Antibody variants against ribosome-binding factor A

The target is ribosome-binding factor A from Malacoplasma penetrans: MKHMSNVKIERYESIIKDLISHAITTLVYDDLIKQATVHYVTLSKDKSIAKVYISCYDKTIIDKILKKINGASGFFRTILAKNLNLRKAPAIVFLNDESIDKIDEINSLLEQIKGK

The starting antibody Fv, numbered sequentially along each chain: VH: QVQLVESGGGVVRPGRSLRLSCAASGFTFSDYYMNWVRQAPGKGLEWVAYINSDGSKKYYRDSVKGRFTISRDDSKNTLYLQMNSLRTEDTAVYYCARFGTVEFFGIDLLAGLDVWGLGTTVTVSS VL: DIVMTQSPLSLSVTPGEPASISCRSSQSYGDSDINLSVDWYLQKPGHSPQLLIYLDSNRASGVPDRFSGSGSGTEYTLKISRVEAEDVGVYYCMQYDDYYSTFGQGTKLEIK

All structures and outcomes here are computed predictions, and none has been tested by experiment.

What happens if the starting design, our first reference, takes the heavy-chain replacements Y32L and D108E? Y32 only grazes target Y29. D108, in CDR-H3, rests against target Y29 and forms backbone hydrogen bonds with it and with target D30, whose negative charge lies near its own.

Result: The predicted effect is neutral, and the reference stays. L32 remains peripheral, while E108 keeps its hold on target Y29 but loses the bond to D30.

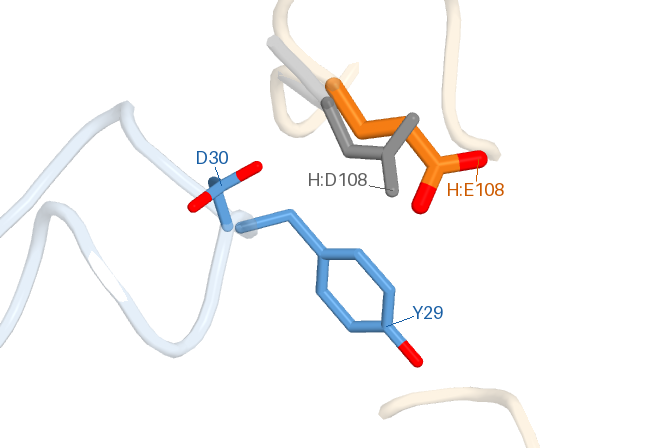
Heavy-chain D108E beside target Y29 and D30, with the old side chain gray, the new one orange and target residues blue. These views use one predicted model apiece and draw its polar contacts as dashes; the text goes by what most predictions agree on, which may be fewer bonds.

How about light-chain S32I with D98N? S32 has no lasting contact, whereas D98 lies against target H22 and hydrogen-bonds to it.

Result: This variant comes out far ahead in the prediction and becomes the reference. I32 meets target I15, and N98 trades H22 for a backbone hydrogen bond to target T26. A new hydrophobic contact and one less charge to desolvate may both help.

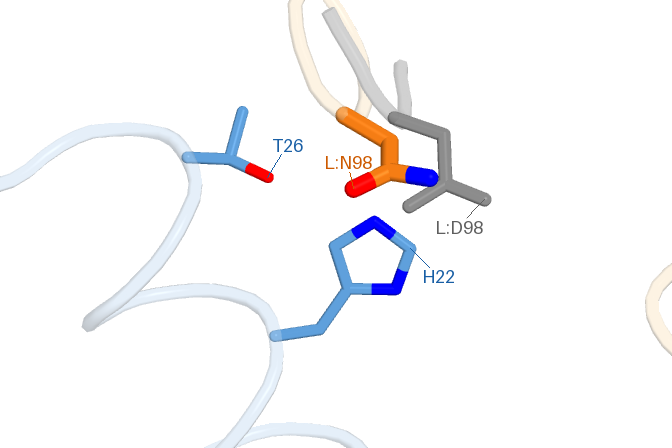
Light-chain D98N with target H22 and T26.

What follows from light-chain N35D and S37T? N35 makes backbone hydrogen bonds to target K82 and N83, and S37 brushes target L27 and K82.

Result: The pair is predicted to destabilize the complex greatly and is dropped. No reliable binding geometry emerges. The added charge or branching might disturb CDR-L1, but neither can be singled out.

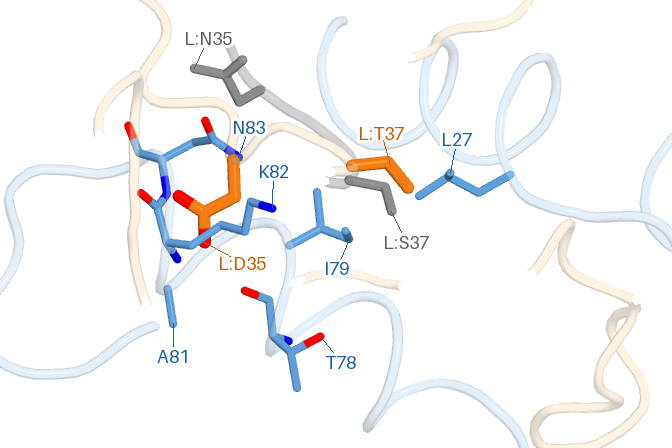
Light-chain N35D and S37T laid onto the reference's pose, near target L27, K82 and N83.

What do you expect of heavy-chain Y33F and T101I? Both original residues sit against target Y29, and each replacement removes a hydroxyl.

Result: The variant is far inferior by the score, so the reference holds. It cannot be placed confidently on the target, and a need for polar groups here remains a guess.

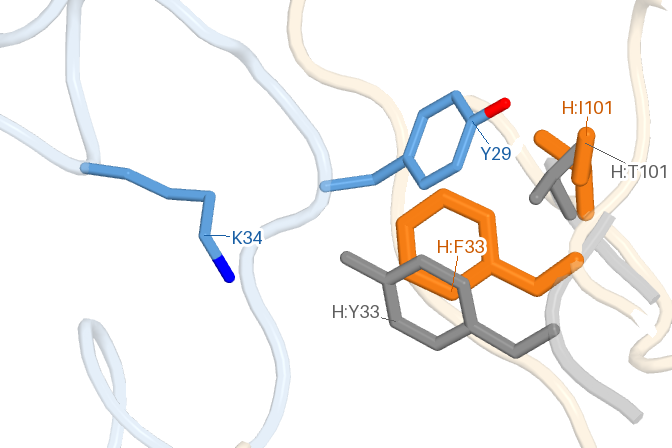
Heavy-chain Y33F and T101I with target Y29 and K34.

How does heavy-chain F105L fare alongside light-chain I32S? F105 covers target A72, G74 and F75, while I32 touches target I15.

Result: The predicted effect is strongly negative, and neither replacement is kept. L105 reaches only target G74 and F75, and S32 lets go of I15. Reduced hydrophobic coverage at either site, or both, is a plausible cause.

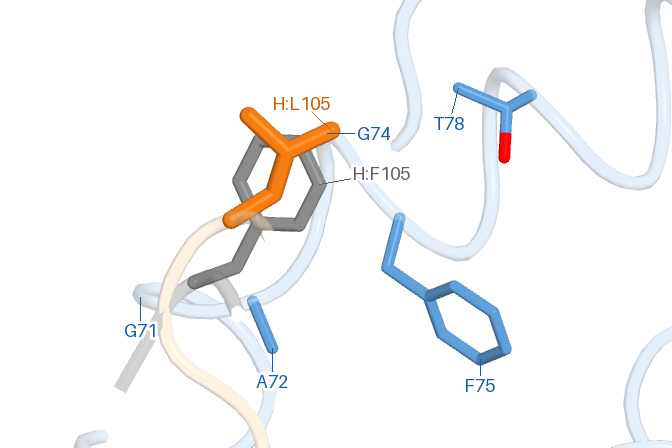
Heavy-chain F105L with target A72, G74 and F75.

What if light-chain N98D restores the aspartate on its own? N98 currently makes a backbone hydrogen bond to target T26.

Result: This is predicted to weaken binding severely, and N98 stays. The variant has no dependable pose. Asparagine is thus favored in this background, perhaps because it is neutral, though the contacts do not explain why the starting design could accommodate aspartate.

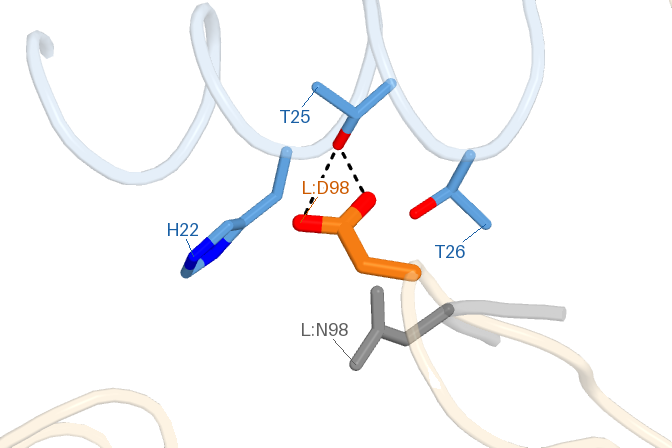
Light-chain N98D with target H22, T25 and T26.

Where would you rank heavy-chain D108I with light-chain D97N? D108 pairs with the backbone of target Y29 and D30, close to the latter's like charge, and D97 hydrogen-bonds to target H22.

Result: It comes out far behind in the prediction and is set aside. I108 preserves both backbone bonds, N97 switches to a backbone bond with target T26, and light-chain L36 loses touch with that threonine. The light-chain rearrangement may be the cost, although neither replacement is isolated.

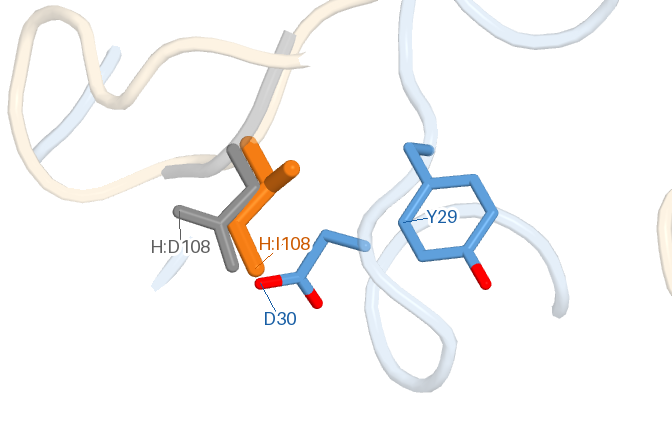
Heavy-chain D108I with target Y29 and D30.

What does an exchange of isomers, light-chain L36I, do? L36 nestles among target H22, T26 and L27 and makes a backbone hydrogen bond to target K82.

Result: It is predicted to destabilize the complex sharply, so leucine remains. There is no trustworthy structure to inspect. Since hydrophobicity hardly changes, the likely issue is shape, as isoleucine branches closer to the backbone.

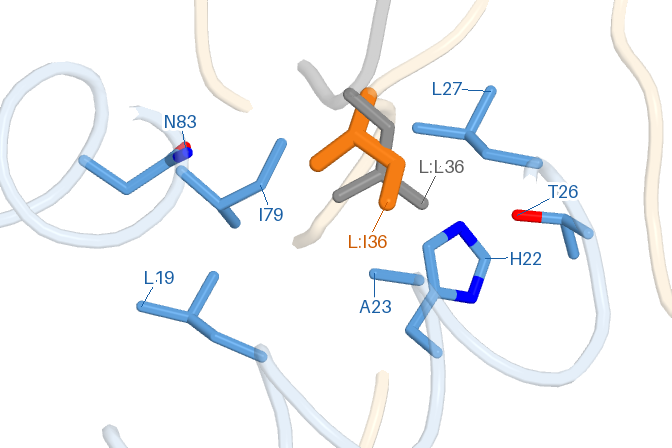
Light-chain L36I among target L19, H22, A23, T26 and L27.

And heavy-chain L109I together with light-chain Y99L? L109 contacts target V28 and F75, while Y99 just skims target T25.

Result: The variant is inferior by the score and is not retained. I109 keeps both partners and adds target L27, while L99 makes no steady contact. These contacts offer no clear reason for the decline.

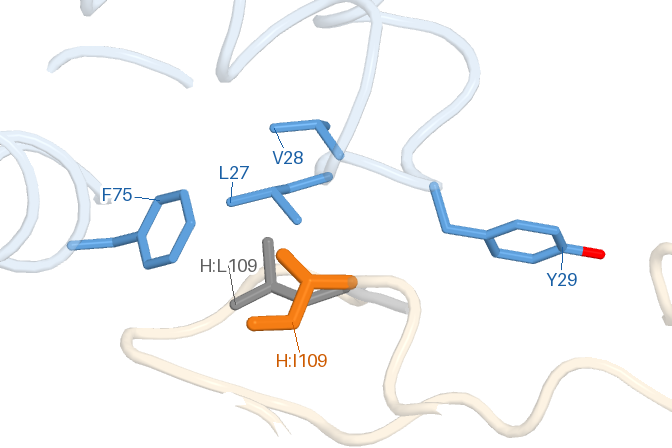
Heavy-chain L109I with target L27, V28 and F75.

What comes of light-chain Y96R? This CDR-L3 tyrosine leans on target T26, and arginine swaps its ring for a flexible, positive side chain.

Result: The replacement is predicted to strengthen binding and joins the reference. R96 itself scarcely reaches target T26 and L27. Elsewhere in the light chain, L36 gains contact with target A23 and D56 with target K82, while D97 loses its bond to target H22. The benefit may be indirect, through the seating of neighboring loops.

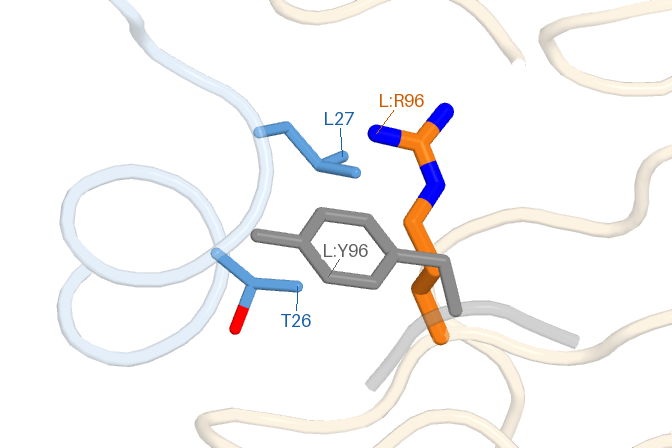
Light-chain Y96R with target T26 and L27.

How does this reference respond to light-chain L36H? The leucine now touches target H22, A23, T26 and L27, and still bonds to K82.

Result: The predicted effect is large and negative, and leucine is kept. H36 hydrogen-bonds to the backbone of target L19 and A23 but loses T26. Those bonds probably fail to repay burying a polar, differently shaped ring.

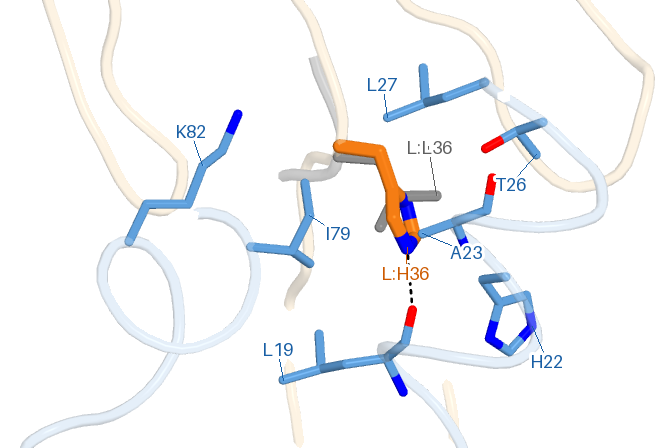
Light-chain H36 replacing L36 among target L19, H22, A23, T26 and L27.

What about light-chain L36W, which offers the same target patch, H22, A23, T26 and L27, a larger hydrophobic surface?

Result: Tryptophan comes out far behind in the prediction, leaving the reference unchanged. W36 lies against target L19 and H22 and hydrogen-bonds to H22, but gives up A23, T26 and L27. It appears too bulky to sit where leucine does.

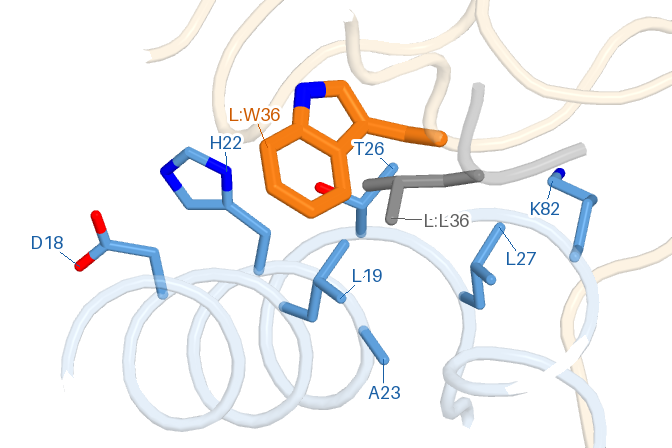
Light-chain L36W among target L19, H22, A23, T26 and L27.

What happens when heavy-chain D108I is paired with light-chain Y99G? D108 still bonds to the backbone of target Y29 and D30, near the latter's charge, and Y99 lightly touches target T25 and T26.

Result: The pair is predicted to stabilize the complex, and both replacements carry forward. I108 keeps the packing and backbone bond with target Y29, though not the bond to D30. G99 has no steady partner, and light-chain D97 regains target H22. Relief of charge repulsion or a more flexible CDR-L3 could contribute, but D108I also appeared in a much poorer variant, so it cannot simply take the credit.

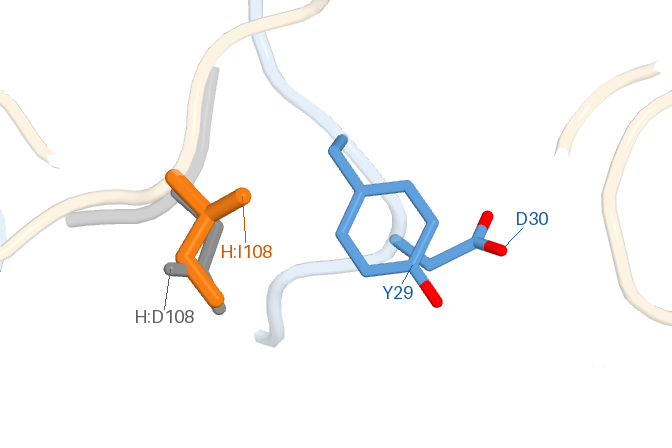
Heavy-chain D108I beside target Y29 and D30.

How would you judge heavy-chain L109V with L110R? L109 spans target V28 and F75. L110 rests on target Y29 and bonds backbone to backbone with target L27.

Result: The variant is predicted to weaken binding greatly and is discarded. V109 no longer reaches target V28, while R110 keeps the old contacts, adds packing on target T26 and L27, and bonds to the T26 backbone. The shorter side chain or a partly buried charge could be responsible.

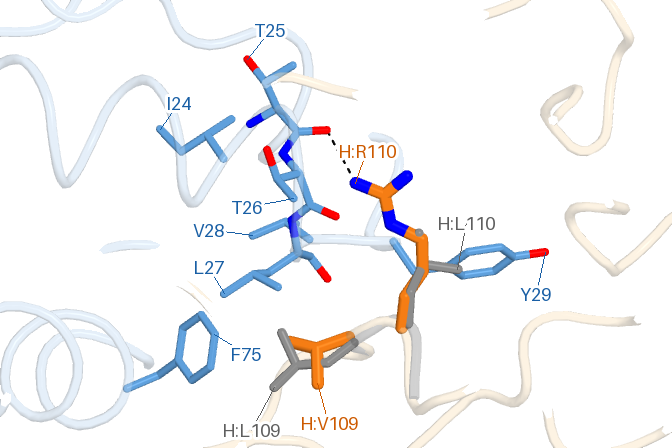
Heavy-chain L109V and L110R with target T26, L27, V28, Y29 and F75.

What of heavy-chain L110N with light-chain D97N? L110 engages target L27 and Y29 as before, and D97 hydrogen-bonds to target H22.

Result: The variant is about level by the score, and the reference stands. N110 keeps the backbone bond and lies against target L27 and Y29, while N97 loses the bond to H22. Heavy-chain position 110 may work mainly through its backbone, or the two effects may cancel.

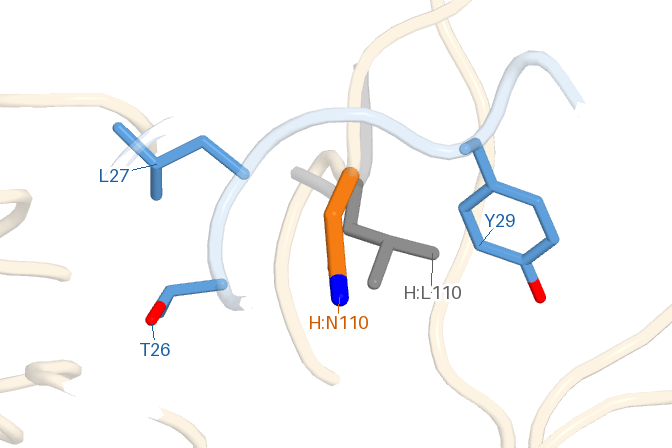
Heavy-chain L110N with target T26, L27 and Y29.

The best design overall, far ahead of the start in the prediction, carries heavy-chain D108I and light-chain S32I, Y96R, D98N and Y99G: VH: QVQLVESGGGVVRPGRSLRLSCAASGFTFSDYYMNWVRQAPGKGLEWVAYINSDGSKKYYRDSVKGRFTISRDDSKNTLYLQMNSLRTEDTAVYYCARFGTVEFFGIILLAGLDVWGLGTTVTVSS VL: DIVMTQSPLSLSVTPGEPASISCRSSQSYGDIDINLSVDWYLQKPGHSPQLLIYLDSNRASGVPDRFSGSGSGTEYTLKISRVEAEDVGVYYCMQRDNGYSTFGQGTKLEIK

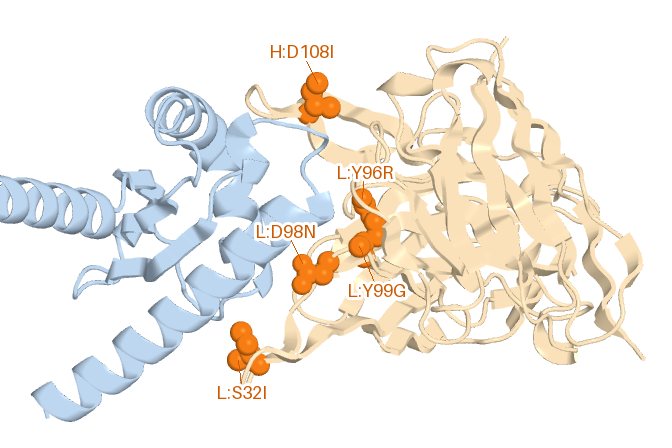
The whole final complex, with the target pale blue, the binder pale orange and side chains that differ from the start as orange spheres.

So what does this target want from a binder? In the heavy chain, the predictions favor a hydrophobic CDR-H3, with F105, I107 and L109 covering target V28, I33, A72 and F75. Heavy-chain positions 108 and 110 supply backbone bonds to target Y29 and L27 and seem more tolerant of side-chain changes. Heavy-chain Y33 and T101 flank target Y29, and heavy-chain Y33 and S53 offer hydrogen bonds to target D30.

In the light chain, the clearest predicted preferences are leucine at 36, against target H22, A23, T26 and L27, asparagine over aspartate at 98, and arginine over tyrosine at 96. The favored design also sets hydrophobic light-chain I32 on target I15, bonds light-chain N35 to target K82 and N83, and forms salt bridges from light-chain D31 and D56 to target R11 and K82, respectively.

The predictions argue against a beta-branched, polar or bulky residue at light-chain 36. More tentatively, because the replacements came in pairs, they disfavor shrinking heavy-chain F105 or L109, placing arginine at heavy-chain 110, removing the hydroxyls of heavy-chain Y33 and T101, and adding charge and branching at light-chain 35 and 37.